# Recognition of a helical surface on a TIGR02444 family protein

The binder covers a largely helical surface of its target, a TIGR02444 family protein from Rhodospirillales. Leucines, alanines and aromatic side chains lie there among serines and charged residues. The binder is an 86-residue miniprotein that meets this surface with its second, third and fourth helices.

Target sequence: MTRLDPGAFWEFSLAYYSRERVAAACLSLQNRRGADVNILLFCCWLATMGWKVERDGLHAAIATVEAWRRDVLEPLRGARRTVADQFPELAKSDRQSIKHGMLSVELECERVAQEKIALGATGVVAVEDGSTPLQLASAALETYLDLVVGTPDEQDAEDLKALLEPL

Starting binder sequence: SKKEISDKEKKALKEALKKLIDLIAKDESYEDLYDFLSDFYENEIDSVKSEEDLLEFIYKLLYFARDNDENYEEIVQKLIKELYKI

Folding the sequences together gives this model.
Amino acid sequence: MTRLDPGAFWEFSLAYYSRERVAAACLSLQNRRGADVNILLFCCWLATMGWKVERDGLHAAIATVEAWRRDVLEPLRGARRTVADQFPELAKSDRQSIKHGMLSVELECERVAQEKIALGATGVVAVEDGSTPLQLASAALETYLDLVVGTPDEQDAEDLKALLEPL
Amino acid sequence: SKKEISDKEKKALKEALKKLIDLIAKDESYEDLYDFLSDFYENEIDSVKSEEDLLEFIYKLLYFARDNDENYEEIVQKLIKELYKI
Repeated sequence: MTRLDPGAFWEFSLAYYSRERVAAACLSLQNRRGADVNILLFCCWLATMGWKVERDGLHAAIATVEAWRRDVLEPLRGARRTVADQFPELAKSDRQSIKHGMLSVELECERVAQEKIALGATGVVAVEDGSTPLQLASAALETYLDLVVGTPDEQDAEDLKALLEPL
Repeated sequence: SKKEISDKEKKALKEALKKLIDLIAKDESYEDLYDFLSDFYENEIDSVKSEEDLLEFIYKLLYFARDNDENYEEIVQKLIKELYKI
């Protein structure tokens, strides 16, 4: 059985997300389709390792992180935005200090979300049939979009192309 | 295993950040980005010692841009391009 290392996934994500157009593509898929950026990055990471995941394995990864995202991450983001927007009486230094601290905690929680995805995914197997990283990532991302969207449109295809470009 | 950044690279990082901070300083639509970058420049930039530290900073910046405004993304990508020249 393939053993997934959450630390390697996080290190991959730091480097990959910084590549031109990758963050914008992830944001577009998140905002338009509700895609989880961490799952998008996971699909790319598995492909660079020569691993594949099937539909059921992706579904398990999504399910494992769902409560963490809904009950921890999203409320934290909401609180940070509320501090930014709805308390004009706060001293600027207090607002900045609080927002900075919340952002740092949010990033720790994003790393935990990646740990949950990596440890929760099932059916990840090494591929030795000559599939390229591009082919593996394309297949996983198309499977993920089918789970989230069903029928992708032209903008979804453009975003996938941009997300895959560093491969 | 982590490659350290040189003094020349750190000077270039500081110059790129100051340039961006000055660019947005008078535009209230960037107040939150200005505050984030200014705090990093004043308080955290000297702790950036390795390429991994730099990538973590870039990730924080992109995460910040993801949650605040599409206008920030263009400016953030401009900074990232400058940093990759280092």

Every structure and binding outcome described here comes from computation, not experiment. Each round mutates the running best, initially the starting binder, and is compared with it.

## Round 1: Leu62Tyr

Leu62Tyr, in the binder's third helix, is predicted to be harmful and is discarded. The leucine rests against target Tyr17, Ser18 and Ala23. Tyrosine loses the contact with Ser18, as does binder Tyr84, which had hydrogen-bonded to it. The larger ring may fit this space poorly.

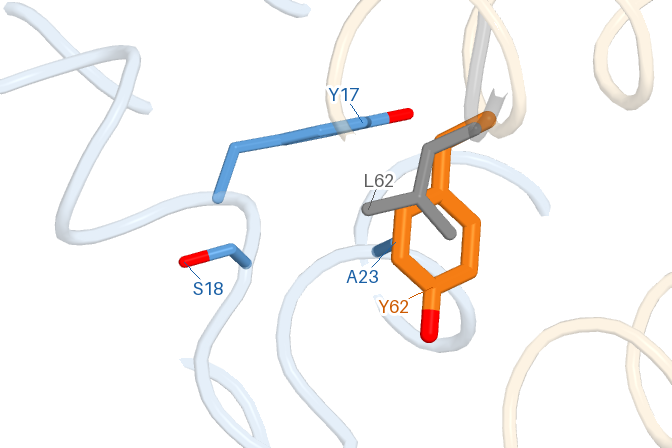
Leu62Tyr, with the old side chain in gray, the new one in orange, and target Tyr17, Ser18 and Ala23 in blue. Only one of the repeated predictions is pictured each time, with dashes for its possible hydrogen bonds; the text counts only contacts that most of the models share.

## Round 2: Glu70Pro

With Glu70Pro, in the fourth helix, predicted binding is essentially unchanged. Neither side chain engages the target steadily, and a new hydrogen bond from binder Asp35 to target Gln96 brings no evident benefit. The starting binder remains the running best.

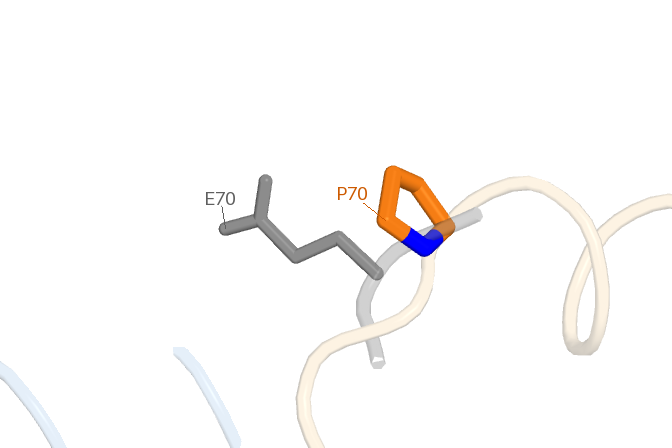
Glu70Pro, with no target residue near enough to be drawn.

## Round 3: Phe36Arg/Glu52Asn/Leu55Tyr/Arg66Met

Phe36Arg/Glu52Asn/Leu55Tyr/Arg66Met, spanning the second and third helices, is predicted to be harmless but no improvement, and is not kept. Binder residue 36 moves from target Leu103 to His100, Asn52 removes a negative charge beside target Glu11, and Tyr55 still meets target Leu14 and Ala15. Met66 lies against target Ala23 and Leu27 but gives up the arginine's salt bridge to Glu110. Gains and losses may cancel.

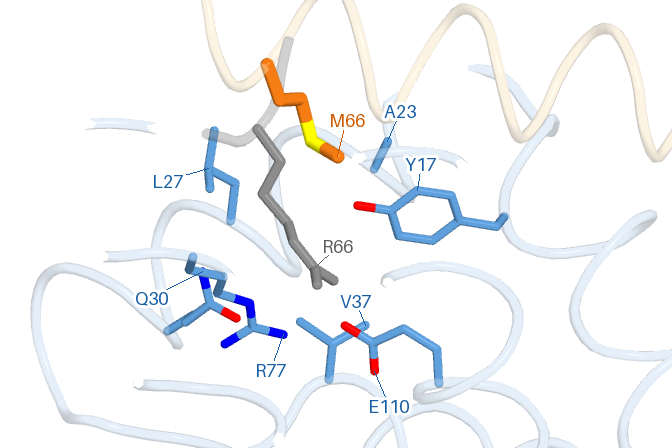
Arg66Met amid target residues including Ala23, Leu27, Val37, Arg77 and Glu110.

## Round 4: Asp32Ala

The predicted effect of Asp32Ala, in the second helix, is neutral, and the running best stands. Alanine loses the salt bridge to target Lys99, while binder Asp39 gains a hydrogen bond to target His100. The bridge is apparently either dispensable or compensated.

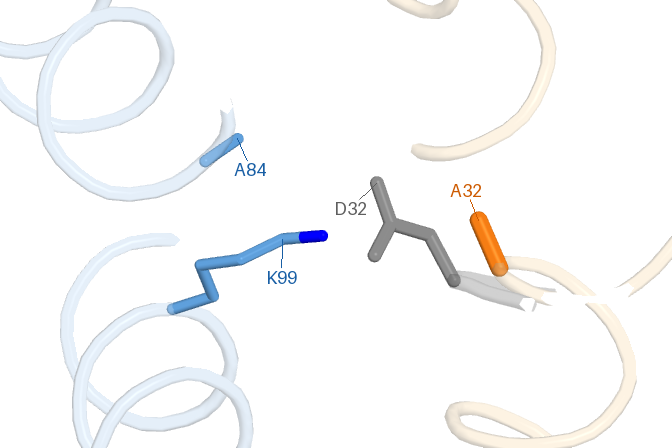
Asp32Ala with target Ala84 and Lys99.

## Round 5: Phe64Asp

Phe64Asp, in the third helix, is predicted to be helpful and gives a new running best. Aspartate retains the phenylalanine's contact with target Leu103 and adds salt bridges to Arg80 and Lys99. A carboxylate probably suits this basic neighborhood better than an uncharged ring. Elsewhere, binder Asp32 releases target Lys99, and binder Asp39 hydrogen-bonds to target His100.

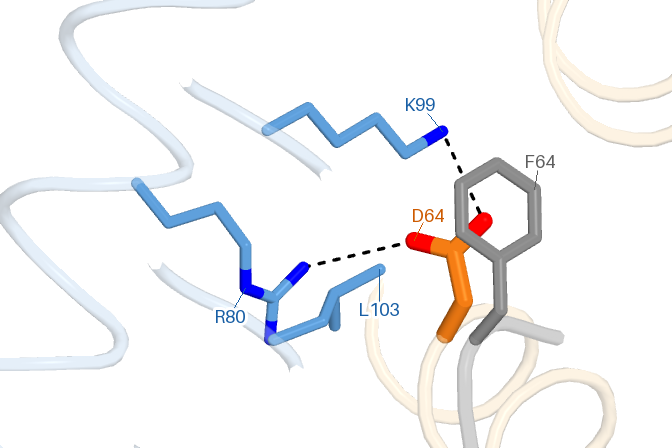
Phe64Asp beside target Arg80, Lys99 and Leu103.

## Round 6: Tyr63Thr

Predicted binding is greatly reduced by Tyr63Thr, in the third helix, and the mutation is dropped. Tyrosine lies against target Arg77, Leu103 and Leu107 and hydrogen-bonds to Glu106 and Glu110. The variant cannot be placed reliably on the target, so its contacts are unknown. Plausibly, this version of the binder depends on a reach that threonine lacks.

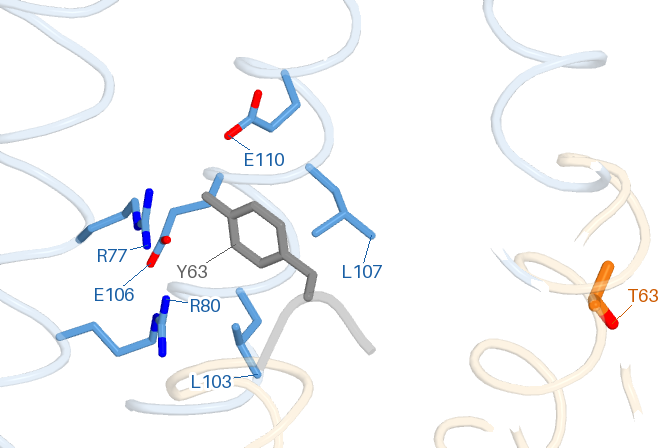
Tyr63Thr laid onto the earlier design's pose, with target Arg77, Arg80, Leu103, Glu106, Leu107 and Glu110.

## Round 7: Tyr59Asp/Glu73Gln/Gln77Asn/Lys81Ile

Tyr59Asp/Glu73Gln/Gln77Asn/Lys81Ile has a strongly negative predicted effect and is rejected. In the third helix, Asp59 gains a hydrogen bond to target Trp10 and a salt bridge to Arg111, but loses Tyr17 and puts a charge against Leu14 and Leu107. In the fourth, binder residue 73 shifts from target Ala24 to Leu27, while residues 77 and 81 lose only marginal contacts. Stripping water from a carboxylate among nonpolar groups is a likely cost, although no mutation is isolated here.

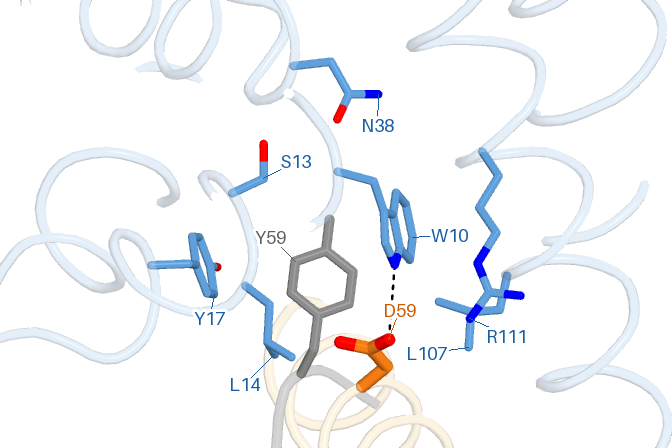
Tyr59Asp amid target residues including Trp10, Leu14, Tyr17, Leu107 and Arg111.

## Round 8: Tyr63Arg

Tyr63Arg leaves predicted binding about the same, so tyrosine stays. Arginine replaces the hydrogen bonds to target Glu106 and Glu110 with salt bridges, keeps Leu103, and exchanges Leu107 for Tyr17. It also brings its positive charge near target Arg77 and Arg80, where repulsion may offset the new attraction.

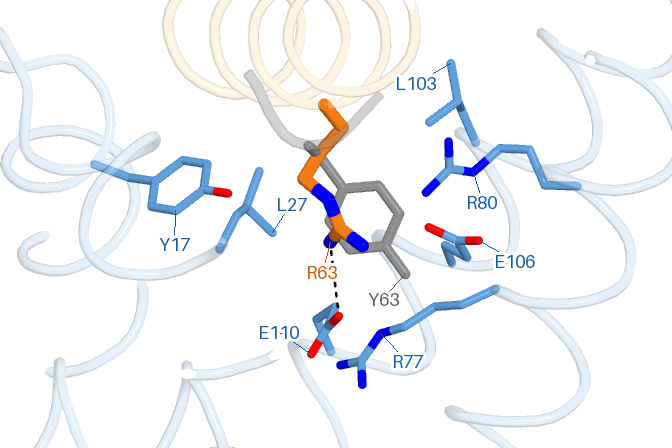
Tyr63Arg with target residues including Tyr17, Arg77, Arg80, Leu103, Glu106 and Glu110.

## Round 9: Glu52Arg

For Glu52Arg, in the third helix, the predicted effect is positive, and it joins Phe64Asp in the running best. The old glutamate sits close to target Glu11, acid against acid. Arginine lies against that residue and forms a salt bridge, so the gain plausibly comes from turning repulsion into attraction.

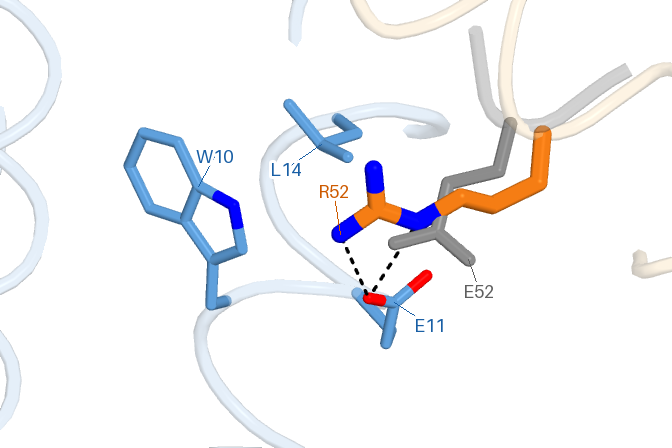
Glu52Arg near target Trp10, Glu11 and Leu14.

## Round 10: Asp32Glu/Asp39Tyr/Tyr63Thr/Arg66Phe

Predicted binding is improved by Asp32Glu/Asp39Tyr/Tyr63Thr/Arg66Phe, and the whole set is carried forward. The binder shifts on the target. In its second helix, the longer Glu32 forms a salt bridge to target Lys99 and a hydrogen bond to Gln96. Tyr39 spreads over target Gln96, Ser97 and His100, hydrogen-bonding to Ser97 where aspartate bonded to His100.

In the third helix, Phe66 covers target Ala24 and Leu27, whereas arginine met Tyr17, Leu27 and Val37, and Thr63 retains only target Leu103. Tyr63Thr alone is predicted to be very harmful in round 6, so its companions or the shifted pose presumably make it tolerable. No single mutation can take the credit.

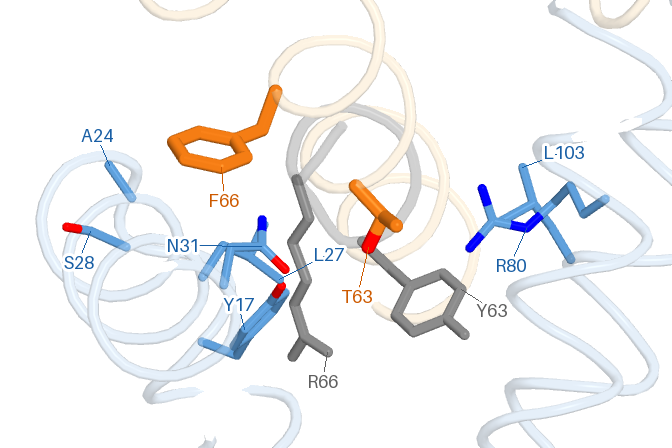
Tyr63Thr and Arg66Phe with target residues including Tyr17, Ala24, Leu27, Ser28 and Leu103.

## Round 11: Tyr59Trp

Tyr59Trp is predicted to be helpful and enters the running best. Tyrosine touches target Tyr17 and Leu107 and hydrogen-bonds to Glu110. Tryptophan gives up that bond but extends the contact to target Trp10, Ser13, Leu14 and Leu41. Its broad ring probably fills this mostly nonpolar site more completely, a reading consistent with the poor prediction for the set containing Tyr59Asp.

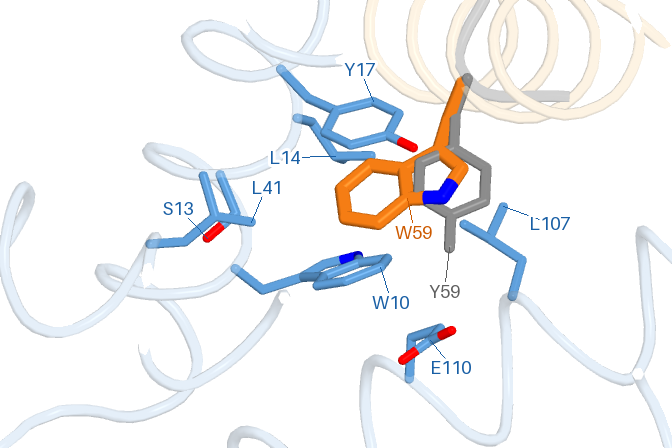
Tyr59Trp among target Trp10, Ser13, Leu14, Tyr17, Leu41, Leu107 and Glu110.

## Round 12: Glu73Ala

Glu73Ala, in the fourth helix, is predicted to be harmless, with no gain, and is not retained. The glutamate's salt bridge to target Arg21 disappears, along with the hydrogen bond from binder Gln77 to the backbone of target Glu20. A new salt bridge between binder Lys81 and target Glu20 may compensate.

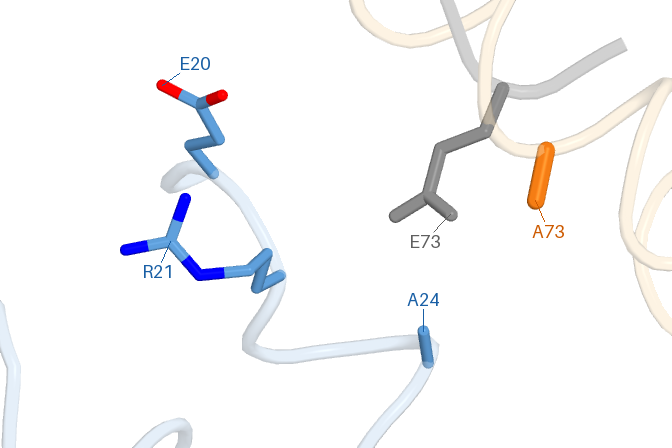
Glu73Ala beside target Glu20, Arg21 and Ala24.

## Round 13: Leu62Lys

With Leu62Lys, predicted binding is effectively unchanged, and leucine stays. Lysine keeps the contact with target Ala23, leans on Ser18 instead of Tyr17, and hydrogen-bonds to the backbone of Tyr17, Ser18 and Arg19. These gains may be balanced by losses: binder Gln77 and Tyr84 give up their hydrogen bonds, and binder Glu31 its salt bridge to target Lys92.

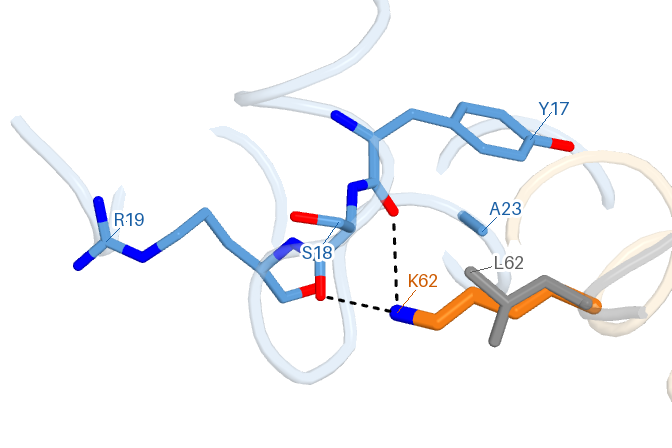
Leu62Lys with target Tyr17, Ser18, Arg19 and Ala23.

## Round 14: Leu55Phe

Leu55Phe, in the third helix, is predicted to be very harmful and is discarded. Leucine sits against target Leu14 and Ala15, but the variant has no trustworthy modelled placement, so contacts cannot explain the result. Ring size alone is an insufficient reason, since tyrosine is accommodated here in round 3, with other mutations and before the pose shifts.

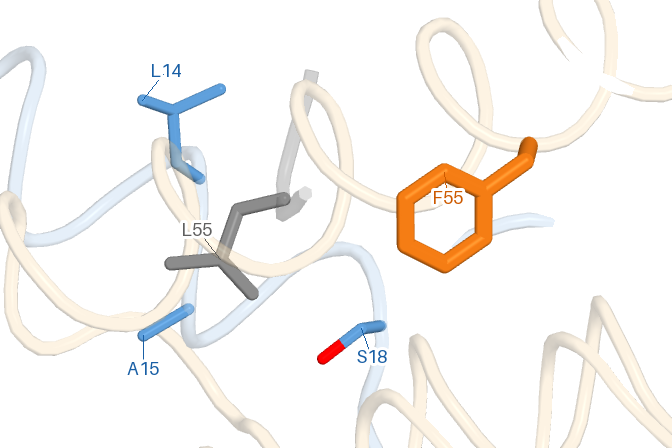
Leu55Phe laid onto the earlier design's pose, with target Leu14, Ala15 and Ser18.

## Round 15: Ile80Val

Ile80Val, in the fourth helix, has a neutral predicted effect and is not adopted. Both side chains only graze target Ser18, so trimming a carbon probably costs little. Binder Thr63 gains a hydrogen bond to target Tyr17 without evident benefit.

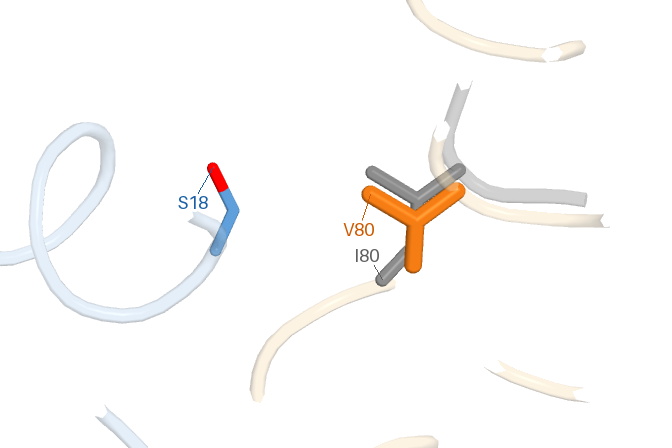
Ile80Val near target Ser18.

## Round 16: Glu44Arg

The predicted effect of Glu44Arg, in the second helix, is strongly negative, and glutamate stays. Glutamate rests against target His100 and hydrogen-bonds to it, whereas arginine finds no lasting partner. Binder Phe36 also loses target Lys99, and binder Tyr39 its hydrogen bond to target Ser97, suggesting that Glu44 helps seat this helix.

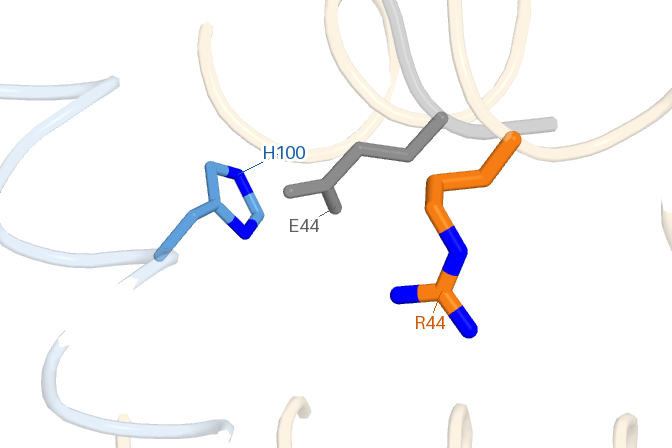
Glu44Arg with target His100.

## Round 17: Leu62Asn

Leu62Asn leaves predicted binding much as it was, and the running best stands. Asparagine keeps target Ala23 but loses Tyr17. Polar contacts rearrange elsewhere: binder Lys81 pairs with target Glu20, while binder Glu31 releases target Lys92. As with lysine, the outcome suggests that this position need not be hydrophobic.

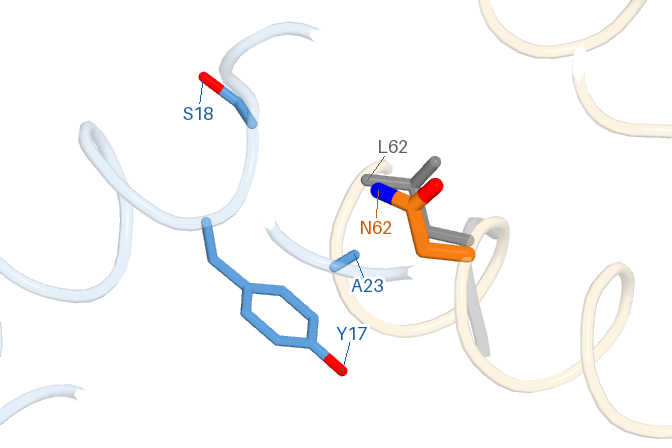
Leu62Asn beside target Tyr17, Ser18 and Ala23.

## The resulting binder

The overall best is the design from round 11, which carries Asp32Glu/Asp39Tyr/Glu52Arg/Tyr59Trp/Tyr63Thr/Phe64Asp/Arg66Phe. Its predicted binding is greatly improved over the start, and its interface is modelled with confidence.

Final binder sequence: SKKEISDKEKKALKEALKKLIDLIAKDESYEELYDFLSYFYENEIDSVKSERDLLEFIWKLLTDAFDNDENYEEIVQKLIKELYKI

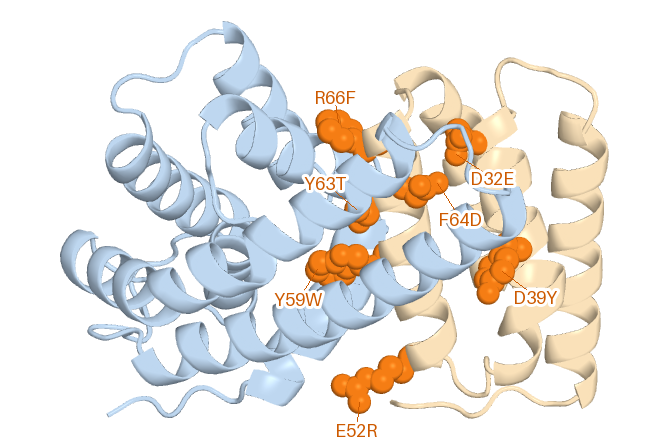
The whole final complex, with the target in pale blue, the binder in pale orange, and side chains that differ from the start as orange spheres.

## What the target wants from a binder

The predictions favor a nonpolar center on the binder's third helix: tryptophan at 59 among target Trp10, Leu14, Tyr17 and Leu107, and leucine at 55 against target Leu14 and Ala15. Around it they favor complementary charges, with aspartate at 64 near target Lys99 and arginine at 52 near target Glu11, although the latter bridge is not a steady feature of the final model. Binder Asp67 pairs with target Arg80 and Arg81, but its contribution is untested.

On the second helix, the predictions favor glutamate at 44 as a hydrogen-bond partner for target His100. Binder Glu32, Tyr39, Thr63 and Phe66 are supported only as a group. Binder positions 70, 73 and 80 appear tolerant, and 62 accepts lysine or asparagine.

The binder changes to avoid, on these predictions, are arginine at 44, phenylalanine at 55, tyrosine at 62, threonine at 63 without its accompanying mutations and, less certainly, an acid at 59.